A minibinder against a Bacillus DUF1934 protein

The starting design was a 94-residue minibinder that lay against the strands and loops of a DUF1934 domain-containing protein from Bacillus.

Target sequence: MPNNPAEQMPVKINVKTVIHQDNDQETYELTTFGKHFHKDNDTYLQYEEAMEEGQIKTIVKIAESDALILRSGAVKMRLALSRGQNRAGSYETPYGTFRTSATVKRLDHIFHDQIRSGSLELLYDFFMEGARAGTYQMTITYEEEGQ

Starting design: MVKIRVFVRITNKKGGVREFILDIKYPGRPKTIDELIEFTKVVIKILEAPTPVEIQSIDIISVKKDKDGSVTEANAIVKVNGKQRKMNLKLIYQ

Structure prediction before any mutation:
Amino acid sequence: MPNNPAEQMPVKINVKTVIHQDNDQETYELTTFGKHFHKDNDTYLQYEEAMEEGQIKTIVKIAESDALILRSGAVKMRLALSRGQNRAGSYETPYGTFRTSATVKRLDHIFHDQIRSGSLELLYDFFMEGARAGTYQMTITYEEEGQ
Amino acid sequence: MVKIRVFVRITNKKGGVREFILDIKYPGRPKTIDELIEFTKVVIKILEAPTPVEIQSIDIISVKKDKDGSVTEANAIVKVNGKQRKMNLKLIYQ
């Protein structure tokens, strides 16, 4: 499997993010369709989002202890996530490029080969220009698209 | 484009405070309430970068301007992703 050409599986993807800020919370949820594939022992999810500014393509790379979320299109974002560590990232917009970082508290990925579905659970503190913006609980689930 | 250093202070209904300093490239100096609202939307979208943002309302409460009519400080009540917050913005033109 690690050395095979990328085998793309069409998937239904749900992304739910709960953002915790000073005893308050906000929730964002997206259901969309995309692709799942493996490359070099890593799992990849690829999907698109529609935003007011335009279309955004998102790639989620999942390794054993790391994940990388890349967004491109109307904005460009690099969110690097390593279990138990702080990693620098970036957010590029028409209005400037902003330095970000994330301190990851939980990163768990499970893939169920028999039912061809999986989940990625992330819990991280997010920082924008050195200040803490909140704690993000992100759950990404994917399942093979029927028929 | 003009360069604006923005000092942002956000206070939620529970009294929690977040503060940020952002260097923003913007196509002009905000002078009117409508221009300030559009600028405030940009600030909110930057601060919520990991997650798409639904801005439901922005109510400008007070504004300070320099001698050229450009906004230098603003206080607003904003509703974002279903949650109401107070925002203070201080703008320094560079």

The binder's second strand ran past target A133, A131 and F98 and formed a backbone hydrogen bond with target Y95. Its first helix also touched Y95 and F98, while the following loop reached target Y91, F126 and Y28. In its fifth strand, K83 and R85 paired with target D24 and E26. All structures and binding effects described here were computed, and none was measured.

The first mutant combined P50E and V80H. Loop residue P50 rested on target F126 and Y136, and fourth-strand V80 grazed target E26. Predicted binding held, and the start remained the working design. E50 added contacts with target M77 and Y124, including a hydrogen bond to the latter, but the pair brought no net benefit.

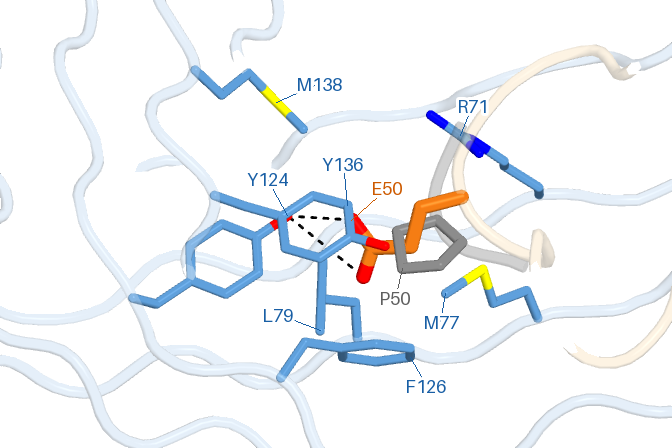
P50E, with the old side chain gray, the new one orange, and target residues including M77, Y124, F126 and Y136 blue. The close-ups each come from a single predicted structure, whose polar contacts are dashed; the text goes by what most predictions agree on, which may be fewer bonds.

P50Q replaced the same proline alone. Against the working design, it was predicted to give a better binder, and it was carried forward. Glutamine kept target F126 and Y136, reached M77 and hydrogen-bonded to Y124. Glutamate had done likewise, so a neutral amide may suit this largely nonpolar patch better, although V80H clouded that comparison.

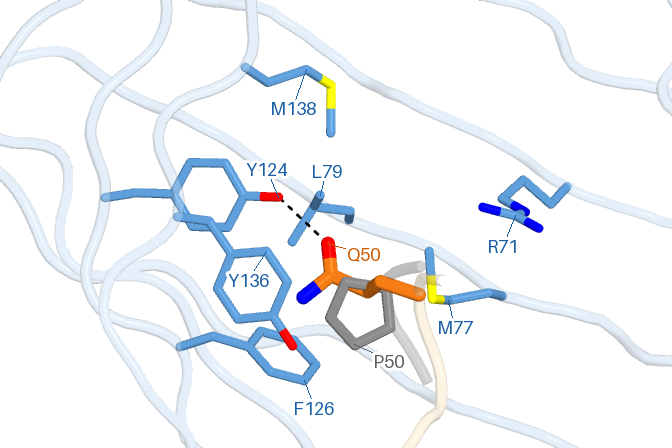
P50Q among target M77, Y124, F126 and Y136.

K25T and V53R changed a second-strand residue bonded to the backbone of target Y95 and a loop residue just touching target E52. Predicted affinity stood level with that of the working design, and neither was kept. T25 preserved the backbone bond, which needs no particular side chain. R53 formed a salt bridge with target E26, perhaps only repaying the cost of removing water from the charges.

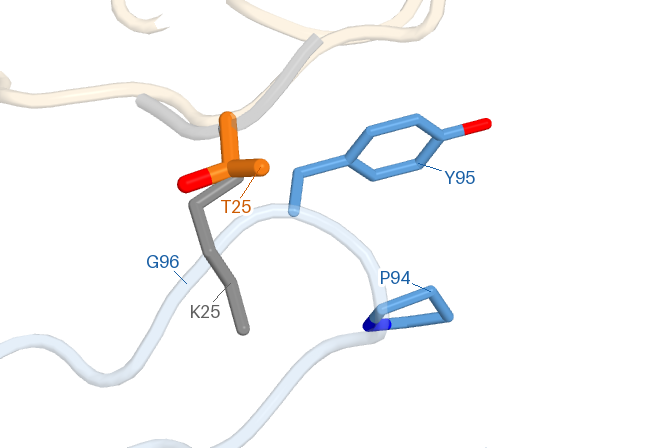
K25T beside target P94, Y95 and G96.

R18N and K25P altered two second-strand residues, hydrogen-bonded to the target backbone at A133 and Y95 respectively. Computed binding worsened greatly, and the mutant was dropped. N18 bonded to the backbone of target R132 instead, while P25 touched target Y95 and G96 without the backbone bond. Proline lacks an amide hydrogen and disrupts strand pairing, making it the likelier cause, though it was not tested alone.

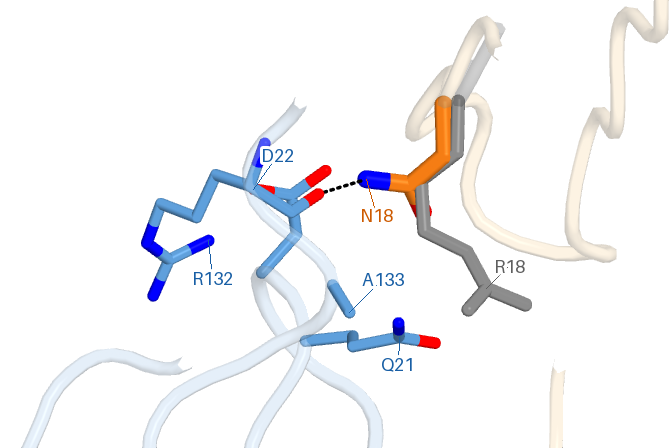
R18N near target Q21, D22, R132 and A133.

R18K revisited that arginine, together with K45E at a helix position lightly touching target E53 and Y91. The pair was predicted to leave binding essentially unchanged and was not adopted. K18 lay against target Q21 and A133, and E45 sat near the like charge of target E53. Apparently neither original side chain was essential.

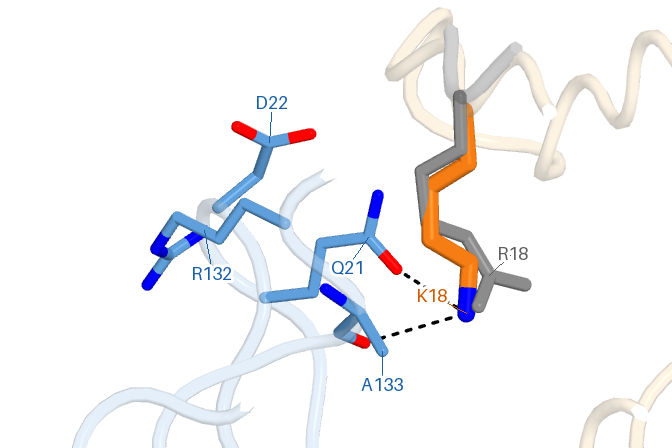
R18K near target Q21, D22, R132 and A133.

F20M and A49Q replaced a second-strand ring on target A131 and A133 and a loop alanine on target Y91. Modelled affinity fell below that of the working design, and both were discarded. M20 touched target M128 and A131, Q49 traded target Y91 for F126, and binder Q50 and T51 lost target M77 and I19. A long polar side chain at 49 may have displaced the loop, but F20M could share the blame.

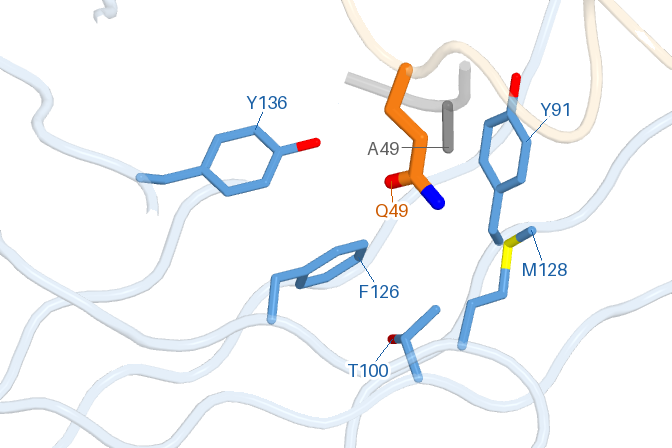
A49Q among target Y91, F126, M128 and Y136.

I24R changed a second-strand isoleucine that only brushed target Y95 and F98. The predicted consequence was far weaker binding, and it was rejected. No reliable bound arrangement emerged, so the arginine's contacts were unknown. A long, charged side chain may be hard to accommodate beside these aromatic rings.

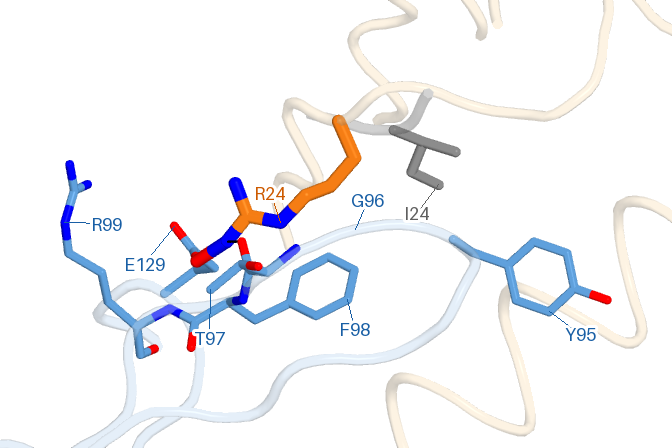
I24R near target Y95, F98, R99 and E129.

Y26L and V42F altered a second-strand residue and a helix residue that both leaned on target Y95. They were predicted to make a much poorer binder than the working design and were abandoned. Both new side chains still touched Y95, so the contacts did not explain the loss. Crowding by the larger residue at 42 was one possibility.

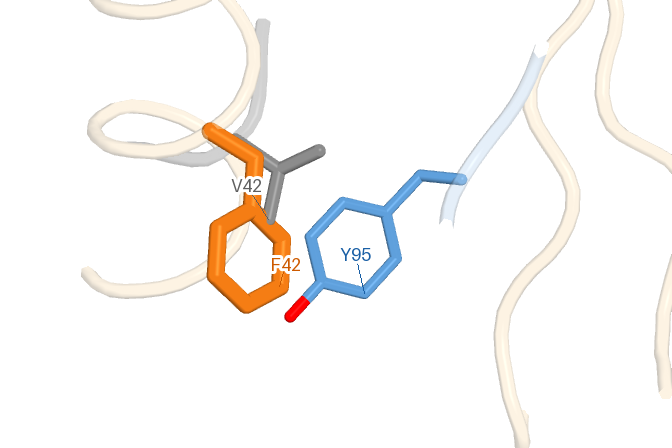
V42F beside target Y95.

N81H replaced a loop asparagine in marginal contact with target E26. Expected affinity stayed level, and the asparagine was retained. Histidine lay against target Y28 and hydrogen-bonded to it, while binder T51 lost target I19, so gain and loss may have cancelled.

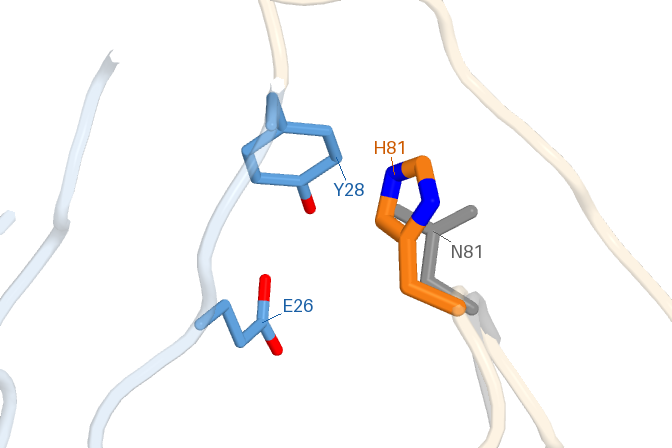
N81H beside target E26 and Y28.

R18Q changed only the arginine bonded to the backbone of target A133. Binding held in the prediction, leaving the working design as it was. Glutamine hydrogen-bonded to target Q21 and the backbone of R132 and A133. These extra bonds probably did little more than replace bonds to water.

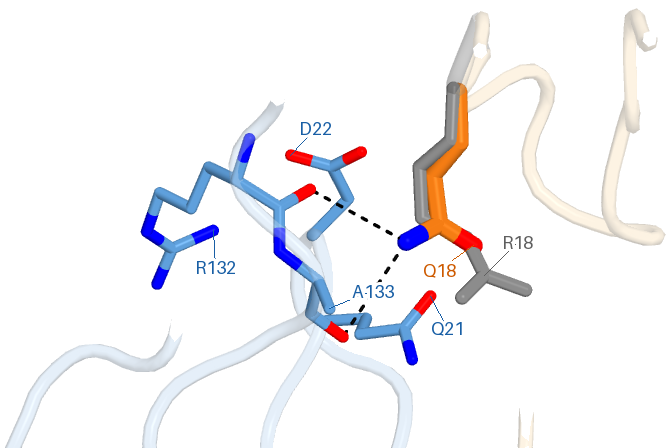
R18Q near target Q21, D22, R132 and A133.

F20Y and L22Y put tyrosines on the second strand, where F20 met target A131 and A133 and L22 met target F98. The mutant was predicted to be a far poorer binder and was set aside. Y20 hydrogen-bonded to target Q21 but lost A133, and Y22 touched target F98 and M128. Added bulk or partly buried hydroxyls may have suited this nonpolar surface badly, though the two replacements could not be separated.

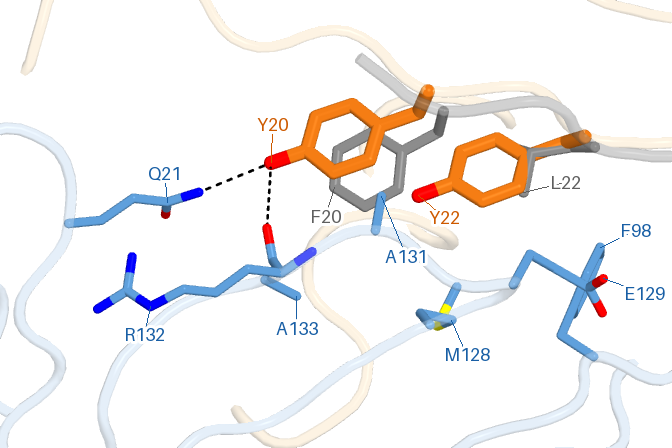
F20Y and L22Y with target Q21, F98, M128, A131 and A133.

G16K and P52F changed a second-strand glycine scarcely touching target D22 and a loop proline seated on target Y28 and M51. Computed affinity stood below that of the working design, and neither was kept. K16 reached target D22, but F52 held only target M51, and binder K83 lost its packing against target D24. Glycine and proline both shape the backbone, so either replacement could have disturbed the fit.

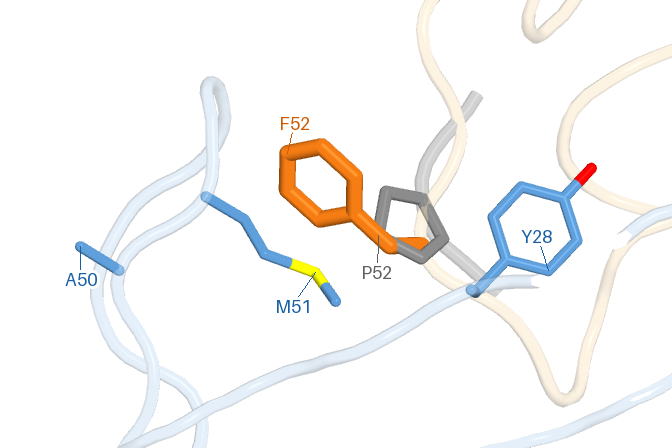
P52F beside target Y28, A50 and M51.

E19V and Y26F replaced second-strand residues that grazed target A131 and rested on target Y95, respectively. Predicted binding held, and the pair was not taken up. V19 remained peripheral, and F26 made no consistent target contact, suggesting that the contact from position 26 was dispensable.

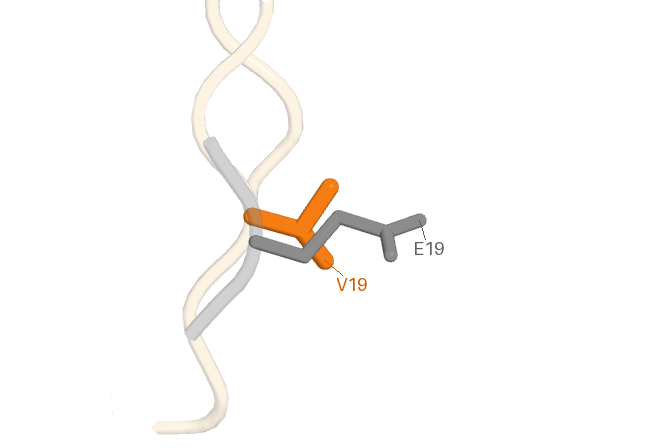
E19V, with no target residue close enough to be drawn.

F20L exchanged the ring on target A131 and A133 for a smaller hydrophobic group. It was predicted to leave the binder about as good as before, and phenylalanine stayed. Leucine only skimmed target M128 and A131, while binder K14 gained a salt bridge with target D24 and binder R18 settled on target A133. Either the ring mattered little or these neighbors compensated.

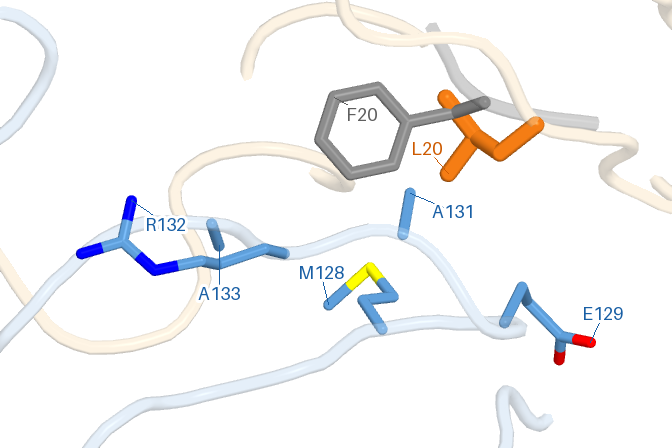
F20L near target M128, A131 and A133.

A49P and T51R flanked Q50 in the loop, where A49 touched target Y91 and T51 touched target I19 and Y28. Predicted affinity rose above that of the working design, and both were carried forward. P49 contacted target M77, Y91, F126 and M128. R51 kept target I19, hydrogen-bonded to Q21 and formed a salt bridge with E26, whose negative charge no longer lay close to binder E48. Proline probably filled a hydrophobic patch and stiffened the loop while arginine complemented the acid, but their separate shares were unknown.

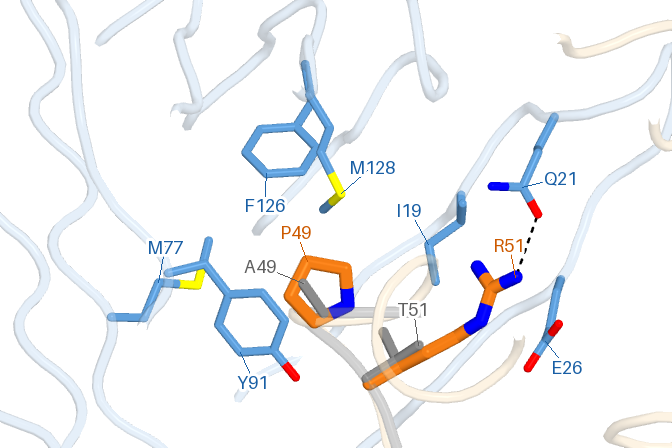
T51R and A49P among target I19, Q21, E26, M77, Y91, F126 and M128.

R85K shortened a fifth-strand residue that by now hydrogen-bonded to target Q21 and paired with target D22. Modelled binding held, and arginine was retained. Lysine kept the salt bridge, and binder R18 took over bonding to target Q21, which may have covered the loss.

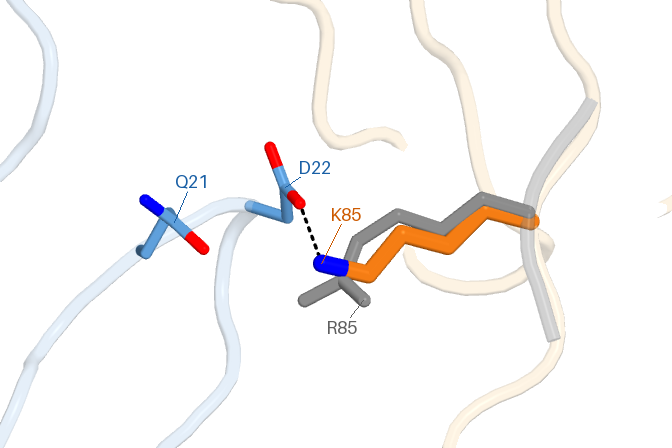
R85K beside target Q21 and D22.

G15A added a methyl group to a second-strand glycine whose backbone hydrogen-bonded to target N23. Against the working design, it was predicted to make little difference, and it was not kept. The bond persisted, suggesting that the methyl fitted without contributing.

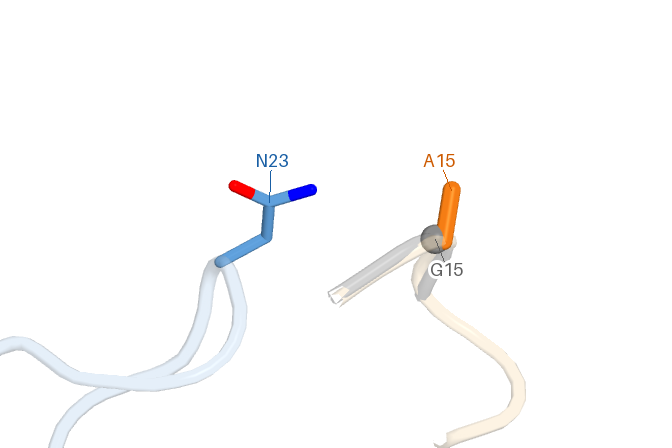
G15A beside target N23.

The best design overall carried A49P, P50Q and T51R. It was predicted to bind far better than the start, with a confidently modelled interface.

Final design: MVKIRVFVRITNKKGGVREFILDIKYPGRPKTIDELIEFTKVVIKILEPQRPVEIQSIDIISVKKDKDGSVTEANAIVKVNGKQRKMNLKLIYQ

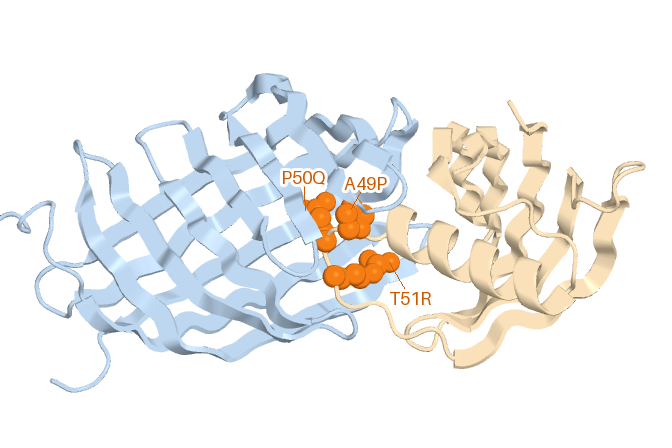
The final complex, with the target pale blue, the binder pale orange and the side chains changed by A49P, P50Q and T51R as orange spheres.

The predictions favored a binder whose loop matched the target's mixed surface: a compact nonpolar proline at 49 against target Y91, F126 and M128, a neutral glutamine at 50 reaching target Y124, and an arginine at 51 facing target Q21 and E26. They also favored keeping the binder's nonpolar side chains at 20, 22, 24 and 42, its proline at 52, and a backbone at 25 able to pair with target Y95. Extra polar contacts from binder positions 18, 53 and 81 brought no predicted gain. The clearest thing to avoid was arginine at 24. Proline at 25, tyrosines at 20 and 22, glutamine at 49 and phenylalanine at 42 or 52 were also suspect, though each was seen only in a double replacement.